A binder for this site on an M67 family metallopeptidase from Nitrospirota faces a mixed chemical problem. A helix and nearby strands present methionines and other nonpolar side chains, while the bordering loops combine aromatic rings with charged and polar groups that need partners if they are taken out of water. All structures and binding outcomes described here are computed predictions, not measurements.

Target sequence: MSKCDPSHFSAKLIIPGHFLTEIILHCQEQSPYEACGILAGKNNVVEKVFKMTNVEKSSVSYLMDSREQFIAMKEMSGLGLAMVAIYHSHPVSSAYPSPKDISLAFYPDTFHVIVSLASGAAVIKAFEIKDGVREIEIIETH

Starting nanobody sequence: QVQLQESGGGLVQAGGSLRLSCAASGNISSLGFMGWYRQAPGKEREFVAAILGNGATEYADSVKGRFTISRDNAKNTVYLQMNSLKPEDTAVYYCASNFGRYWGQGTQVTVSS

The two are predicted to dock like this:
């Protein structure tokens, strides 16, 4: 009897609405610089937002402050949370990873959330960056 | 998926040195965050040292000046050089990646007085 495993799921990122609001406000506050941060949680569900300082102070690139990254790591450990996603903003370009974003994706198993402010309304999208770029679904919960 | 394999643990006299290694394999294009943690019997696991992809490092206060974390990207390996070892350093040492998403099995370090 051959075995068929029907349990295959599209990757999804689940974000409570108040965290989405927090992320978007952070990105708007930092414009025209790129904002960045870490989304922590369990089982692809975001439970905490770590807003980070972009030490490059640039509209086309970001680098999260190293000390803030270590602080976030210690807090995640204490709360039993893992890094689910990294987010950053594109103040003037679309919500799609740049060539630089792709080359610097250190965590292929982590989602990459991009918030574009190029339009009047913020556009937020999520991606896997492993062997190419694949958009994944964001599920907002209330 | 990232697989982590620690090695280099053992028994050493107080004041001695050990070098731990953590070899990473699996779905890696480059190493990002890598960290060392330790757990003594009956105690909570505690942070020891970490290194980011850009080379920035962080140490627990109890090990600063005695331990050094480093990486060899060609070998996908992170090292913990432990000098001036004390009995209080006795623990199982764990390697972790991706801010604690992936963990090794641990390696025992025992420091005799």
């Amino acid at each position: 009897m051959s075995k068929c495993d029907p349990s295959h799921f599209s990757a999804k990122l689940i974000i409570p609405g108040h965290f989405l609001t927090e992320i978007i406000l952070h990105c708007q506050e930092q414009s025209p610089y790129e904002a960045c941060g870490i989304l922590a949680g369990k089982n692809n569900v975001v439970e905490k937002v770590f807003k980070m300082t972009n030490v490059e102070k640039s509209s086309v690139s970001y680098l999260m402050d190293s000390r803030e990254q270590f602080i976030a790591m210690k807090e995640m450990s204490g709360l039993g949370l893992a890094m689910v996603a990294i987010y950053h903003s594109h103040p003037v370009s679309s919500a799609y990873p740049s060539p630089k974003d792709i080359s610097l994706a250190f965590y292929p198993d982590t989602f990459h959330v991009i918030v574009s402010l190029a339009s009047g309304a913020a556009v937020i999208k999520a991606f896997e960056i492993k062997d190419g770029v694949r958009e994944i679904e964001i599920i907002e919960t209330h | 998926q990232v697989q982590l394999q620690e090695s280099g643990g053992g028994l050493v006299q107080a004041g001695g040195s050990l070098r731990l290694s953590c070899a990473a394999s699996g779905n890696i294009s480059s190493l990002g965050f890598m960290g060392w943690y330790r757990q003594a019997p009956g105690k909570e696991r505690e942070f020891v040292a970490a290194i980011l992809g850009n080379g920035a490092t962080e140490y627990a206060d109890s090990v600063k000046g005695r331990f050094t974390i480093s990486r060899d990207n060609a070998k996908n390996t992170v090292y913990l050089q432990m000098n001036s070892l004390k009995p209080e350093d006795t623990a199982v040492y764990y390697c972790a990646s991706n801010f604690g998403r992936y963990w090794g099995q641990g390696t025992q370090v025992t420091v005799s007085s």

Numbering is sequential along each chain and follows no antibody scheme. Target residues are labelled as such; all others belong to the nanobody. Each step starts from the best design so far and is compared with it.

Step 1 changes Asn27 to Met in CDR1 and Leu52 to Arg in CDR2, and the variant is predicted to bind much less tightly. Originally, Asn27 hydrogen-bonds to target Asp109, and Leu52 rests against target Ser66, Gln69 and Phe70. The variant cannot be placed reliably, so a mismatch between the long, charged arginine and this helix face is only an inference. Both mutations are dropped.

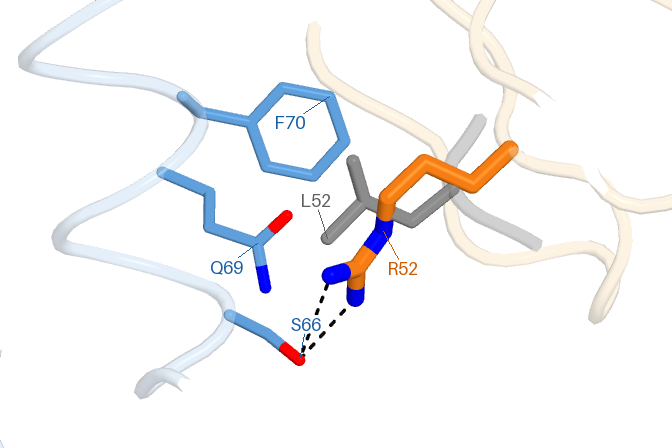
Leu52 to Arg, with the old side chain in gray, the new one in orange, and target Ser66, Gln69 and Phe70 in blue. Throughout, dashed lines are the polar contacts of just the one model drawn; the text counts only contacts that most of the models share.

In step 2, owing to Ser30 to Ile in CDR1 and Glu58 to Asp in CDR2, the modelled complex strengthens. The shorter acid retains the salt bridge to target Lys74 and the contact with target Phe70. Ile30 has no lasting partner, but Leu31 now meets target Phe106, while Gln1 and Asn27 release target Asp109. These exchanges do not clearly explain the gain. Both mutations are kept.

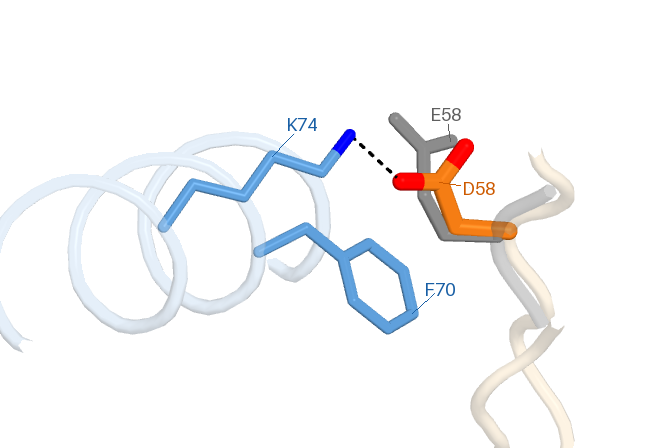
Glu58 to Asp beside target Phe70 and Lys74.

Step 3, Asn54 to Ser in CDR2 with Asn98 to Phe and Phe99 to Arg in CDR3, is flagged for a large predicted affinity loss. No dependable binding geometry emerges. Phe99 had occupied a largely nonpolar pocket lined by target Ile38, Met73, Met76, Met83 and Tyr107, where burying a charge is probably costly, although its effect is not isolated. The set is discarded.

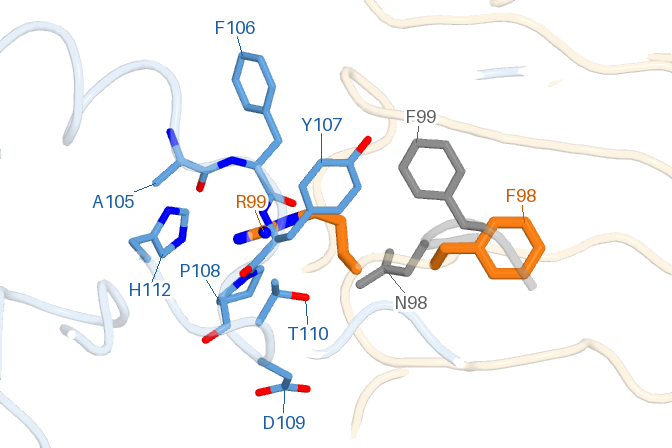
Phe99 to Arg and Asn98 to Phe, laid onto the earlier pose, near target Phe106, Tyr107 and Asp109.

The step 4 variant, Ala56 to Ser in CDR2 with Tyr102 to Thr in CDR3, is expected to bind less tightly. Ser56 stays against target Phe70 and adds a hydrogen bond to target Ser66, but the short threonine loses tyrosine's packing and hydrogen bond with target Asp109. That loss may outweigh the new bond. Neither mutation is retained.

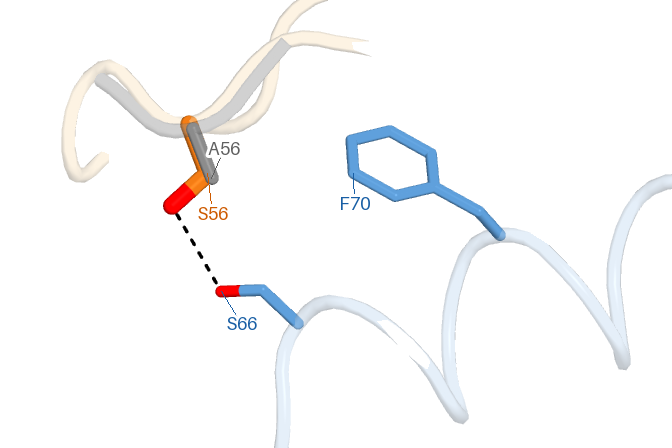
Ala56 to Ser beside target Ser66 and Phe70.

With Ala50 to Lys in CDR2 and Tyr102 to Phe in step 5, the computed complex weakens sharply. Its geometry is uncertain. Lysine may be too large and polar for alanine's place against target Phe70, and phenylalanine lacks the hydroxyl that can bond to target Asp109. Both are set aside.

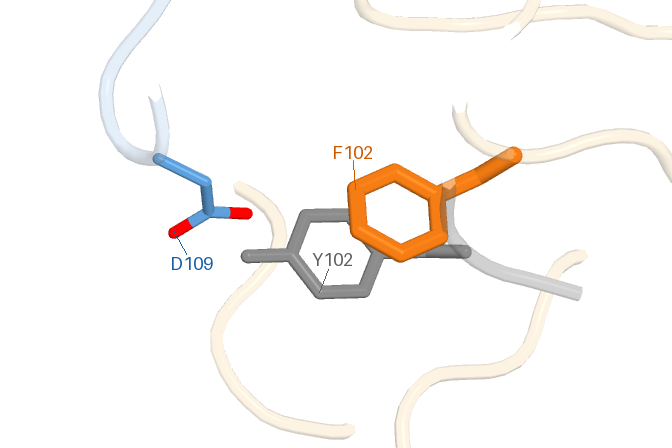
Tyr102 to Phe beside target Asp109.

For step 6, Leu52 to Ile and Asn54 to Asp, the prediction signals a large drop in affinity. Isoleucine, which branches closer to the backbone, still touches target Gln69 and Phe70 but leaves target Ser66. Asp54 also loses asparagine's hydrogen bond to that serine, suggesting a looser hold on this end of the helix. The pair is rejected.

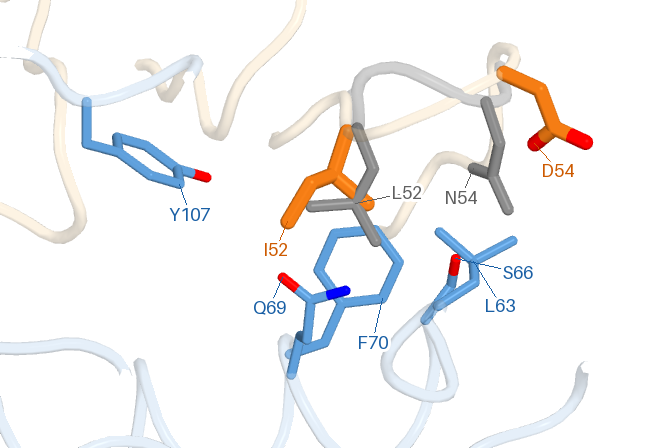
Leu52 to Ile and Asn54 to Asp near target Ser66, Gln69 and Phe70.

Step 7 combines Asn54 to Glu with Gly100 to Leu in CDR3, giving a variant predicted to bind more tightly. Glutamate, one methylene longer than aspartate, hydrogen-bonds to target Ser66 and Gln69 and lies against target Leu63. Leucine covers target Met73, Met76 and Ser77, where glycine offered no side chain. Framework Tyr37 also joins the interface, and Phe99 gains a backbone hydrogen bond with target Met83. Longer reach and added nonpolar burial may both contribute, and both mutations carry forward.

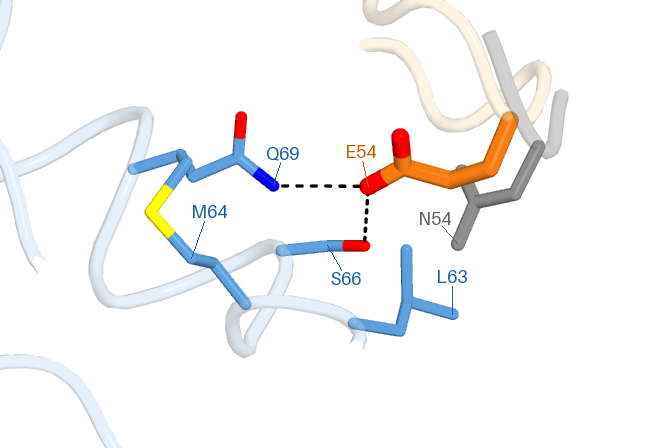
Asn54 to Glu near target Leu63, Met64, Ser66 and Gln69.

Through Leu52 to Asn, Asn98 to Thr and Phe99 to Tyr, step 8 greatly weakens the modelled complex. Thr98 still touches target Tyr107, Tyr99 adds a hydrogen bond to target Gln69, and Asn52 bonds to target Ser66 while Glu54 ceases to. The new bonds may not repay the cost of stripping water from polar groups at formerly nonpolar positions. None of the mutations is kept.

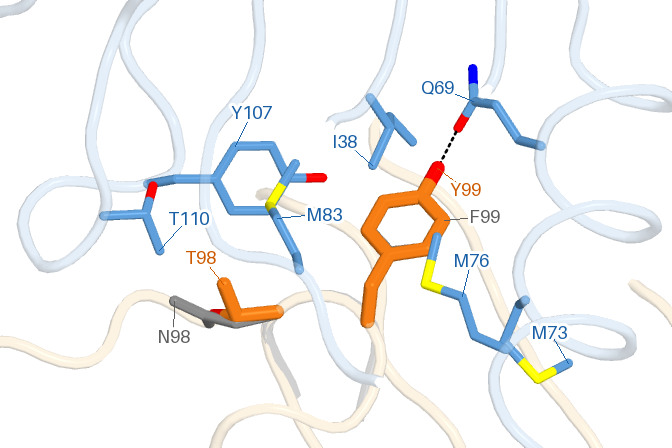
Phe99 to Tyr and Asn98 to Thr among target Gln69, Met73, Met83 and Tyr107.

Step 9, with Glu54 to Asn, Leu100 to Glu and Arg101 to Tyr, draws a flag for much lower predicted affinity. Asn54 holds only target Ser66, and Tyr101 gives up arginine's hydrogen bond to the backbone of target Asp109. Glu100 bonds to target Ser77 but brings a charge against target Met73, probably a poor match. The best design so far stands.

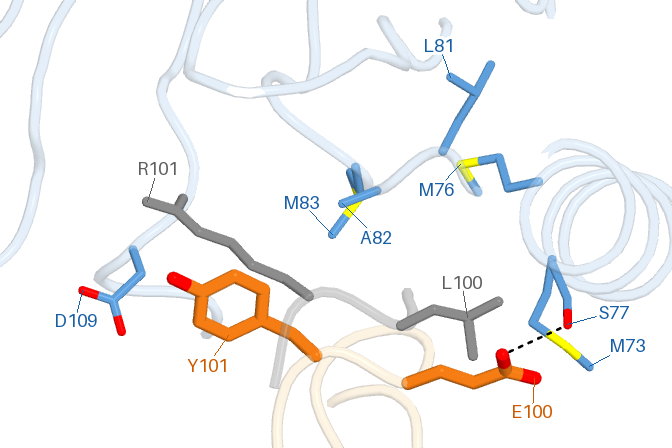
Leu100 to Glu and Arg101 to Tyr near target Met73, Met76, Ser77 and Asp109.

The step 10 variant, with Leu31 to Thr in CDR1, Leu52 to Ser and Phe99 to Leu, is computed to bind far less tightly. Each mutation shrinks a nonpolar side chain, respectively at target Phe106, the helix and the methionine-rich pocket. Lost packing is a plausible cause, but there is no trustworthy pose to confirm it. All three are dropped.

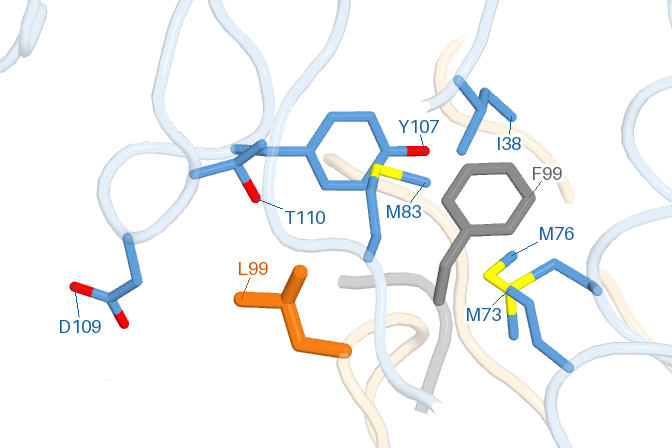
Phe99 to Leu among target Ile38, Met73, Met76, Met83 and Tyr107.

In step 11, owing to Leu52 to Ile, Ala56 to Asp and Leu100 to Phe, the predicted complex weakens markedly. The nanobody shifts, and Phe100 meets target Met83 and Tyr107 in place of target Met76 and Ser77. Asp56 leaves target Phe70, Ile52 touches only that ring, and Glu54 loses its partners. Either the bulkier CDR3 or the altered CDR2 could drive the displacement. The set is discarded.

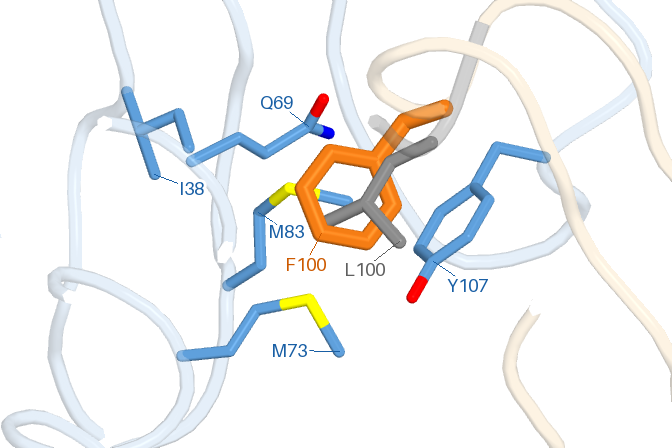
Leu100 to Phe, with the old binder laid onto the new pose, near target Met73, Met83 and Tyr107.

Step 12, Leu31 to Ser and Phe33 to Trp in CDR1 with Asp58 to Glu, is flagged for a predicted affinity gain. Ser31 stays against target Phe106 and hydrogen-bonds to its backbone, as Gly32 now does. The larger Trp33 ring spans target Met73 and Tyr107, Ser29 engages target Pro108 and Asp109, and Glu58 preserves the salt bridge. A closer fit between CDR1 and this target loop probably offsets some packing lost by the framework and Asn98. All three mutations are kept.

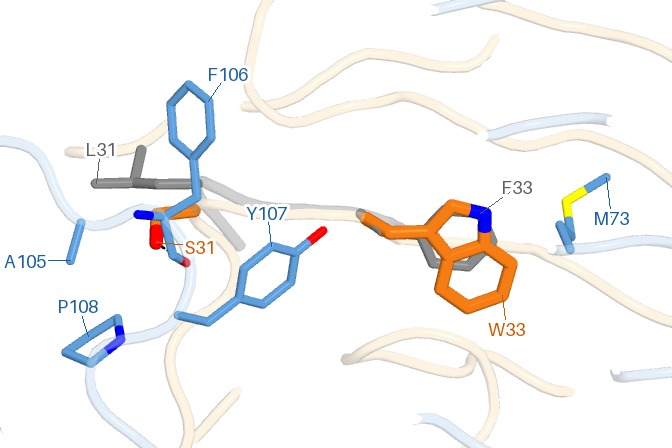
Phe33 to Trp and Leu31 to Ser near target Met73, Phe106 and Tyr107.

With Ser29 to His in CDR1 and Glu58 to Tyr, the step 13 variant is expected to bind less tightly. Tyr58 bonds to the backbone of target Ser66 and Arg67 but forfeits the salt bridge to target Lys74. His29 turns to target Phe106, whose backbone bonds with Ser31 and Gly32 disappear. Either loss could be responsible, and neither mutation is retained.

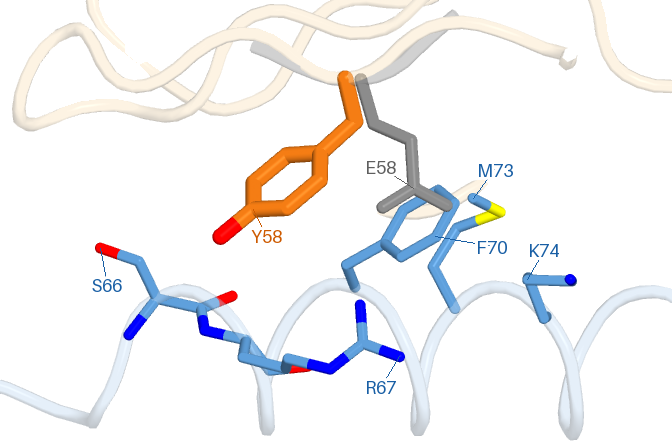
Glu58 to Tyr near target Ser66, Arg67, Phe70 and Lys74.

As a result of Gly32 to Thr, Asn98 to Val and Arg101 to Tyr in step 14, the modelled complex weakens greatly. Beforehand, Gly32 hydrogen-bonds to target Phe106, Asn98 to target Asp109, and Arg101 to target Asn43, Asn44 and Met83. The replacements make none of these bonds and the nanobody moves, suggesting that this polar network helps orient it. The mutations are rejected.

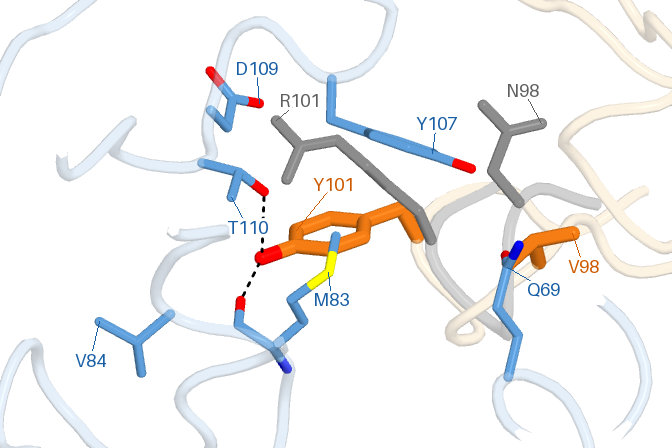
Arg101 to Tyr and Asn98 to Val, with the old binder laid onto the new pose, near target Met83, Tyr107 and Asp109.

For step 15, Gly32 to Pro, Glu54 to Pro and Asn98 to Asp, the prediction points to a large affinity loss. Pro32, which has no backbone NH, touches target Phe106 without bonding to it, and Pro54 loses glutamate's contacts. Asp98 lies against target Tyr107 and no longer bonds to target Asp109, which may repel it. These mutations are not carried forward.

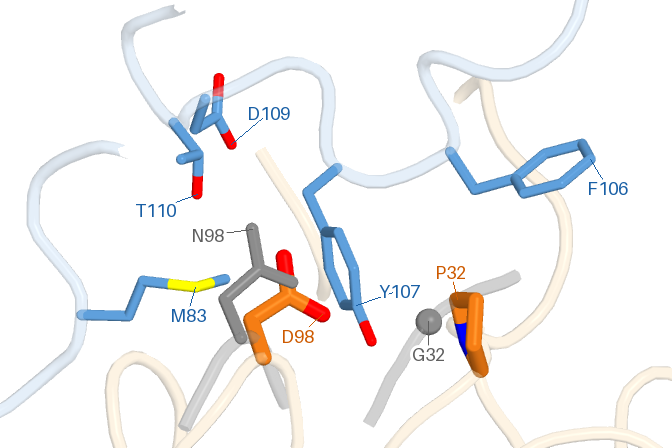
Asn98 to Asp and Gly32 to Pro near target Phe106, Tyr107 and Asp109.

The best design overall comes from step 12 and is predicted to bind far better than the start, with a confidently modelled interface. It carries Ser30 to Ile, Leu31 to Ser, Phe33 to Trp, Asn54 to Glu and Gly100 to Leu.

Final sequence: QVQLQESGGGLVQAGGSLRLSCAASGNISISGWMGWYRQAPGKEREFVAAILGEGATEYADSVKGRFTISRDNAKNTVYLQMNSLKPEDTAVYYCASNFLRYWGQGTQVTVSS

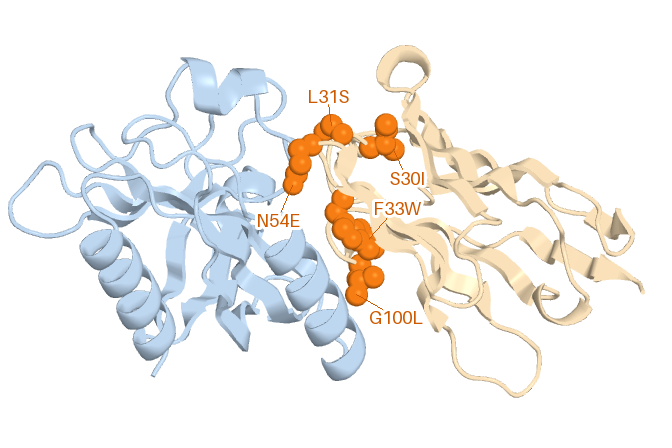
The whole final complex, with the target in pale blue, the binder in pale orange and side chains that differ from the start as orange spheres.

The predictions favor a nonpolar center: Phe99 in the methionine-rich pocket, Leu100 against target Met76, Trp33 across target Met73 and Tyr107, and Leu52 with the small Ala50 and Ala56 around target Phe70. At the rim, they favor polar groups of suitable reach: Glu54 for target Ser66 and Gln69, either acid at position 58 for target Lys74, and Asn98 and Arg101 as hydrogen-bond partners. Small residues at positions 31 and 32 appear to suit the backbone of target Phe106.

Because the mutations come in groups, these preferences remain inferences. The predictions argue against adding charge or polarity to the center, replacing Leu52 or Phe99, enlarging Gly32, and trading established packing or the salt bridge for a new hydrogen bond.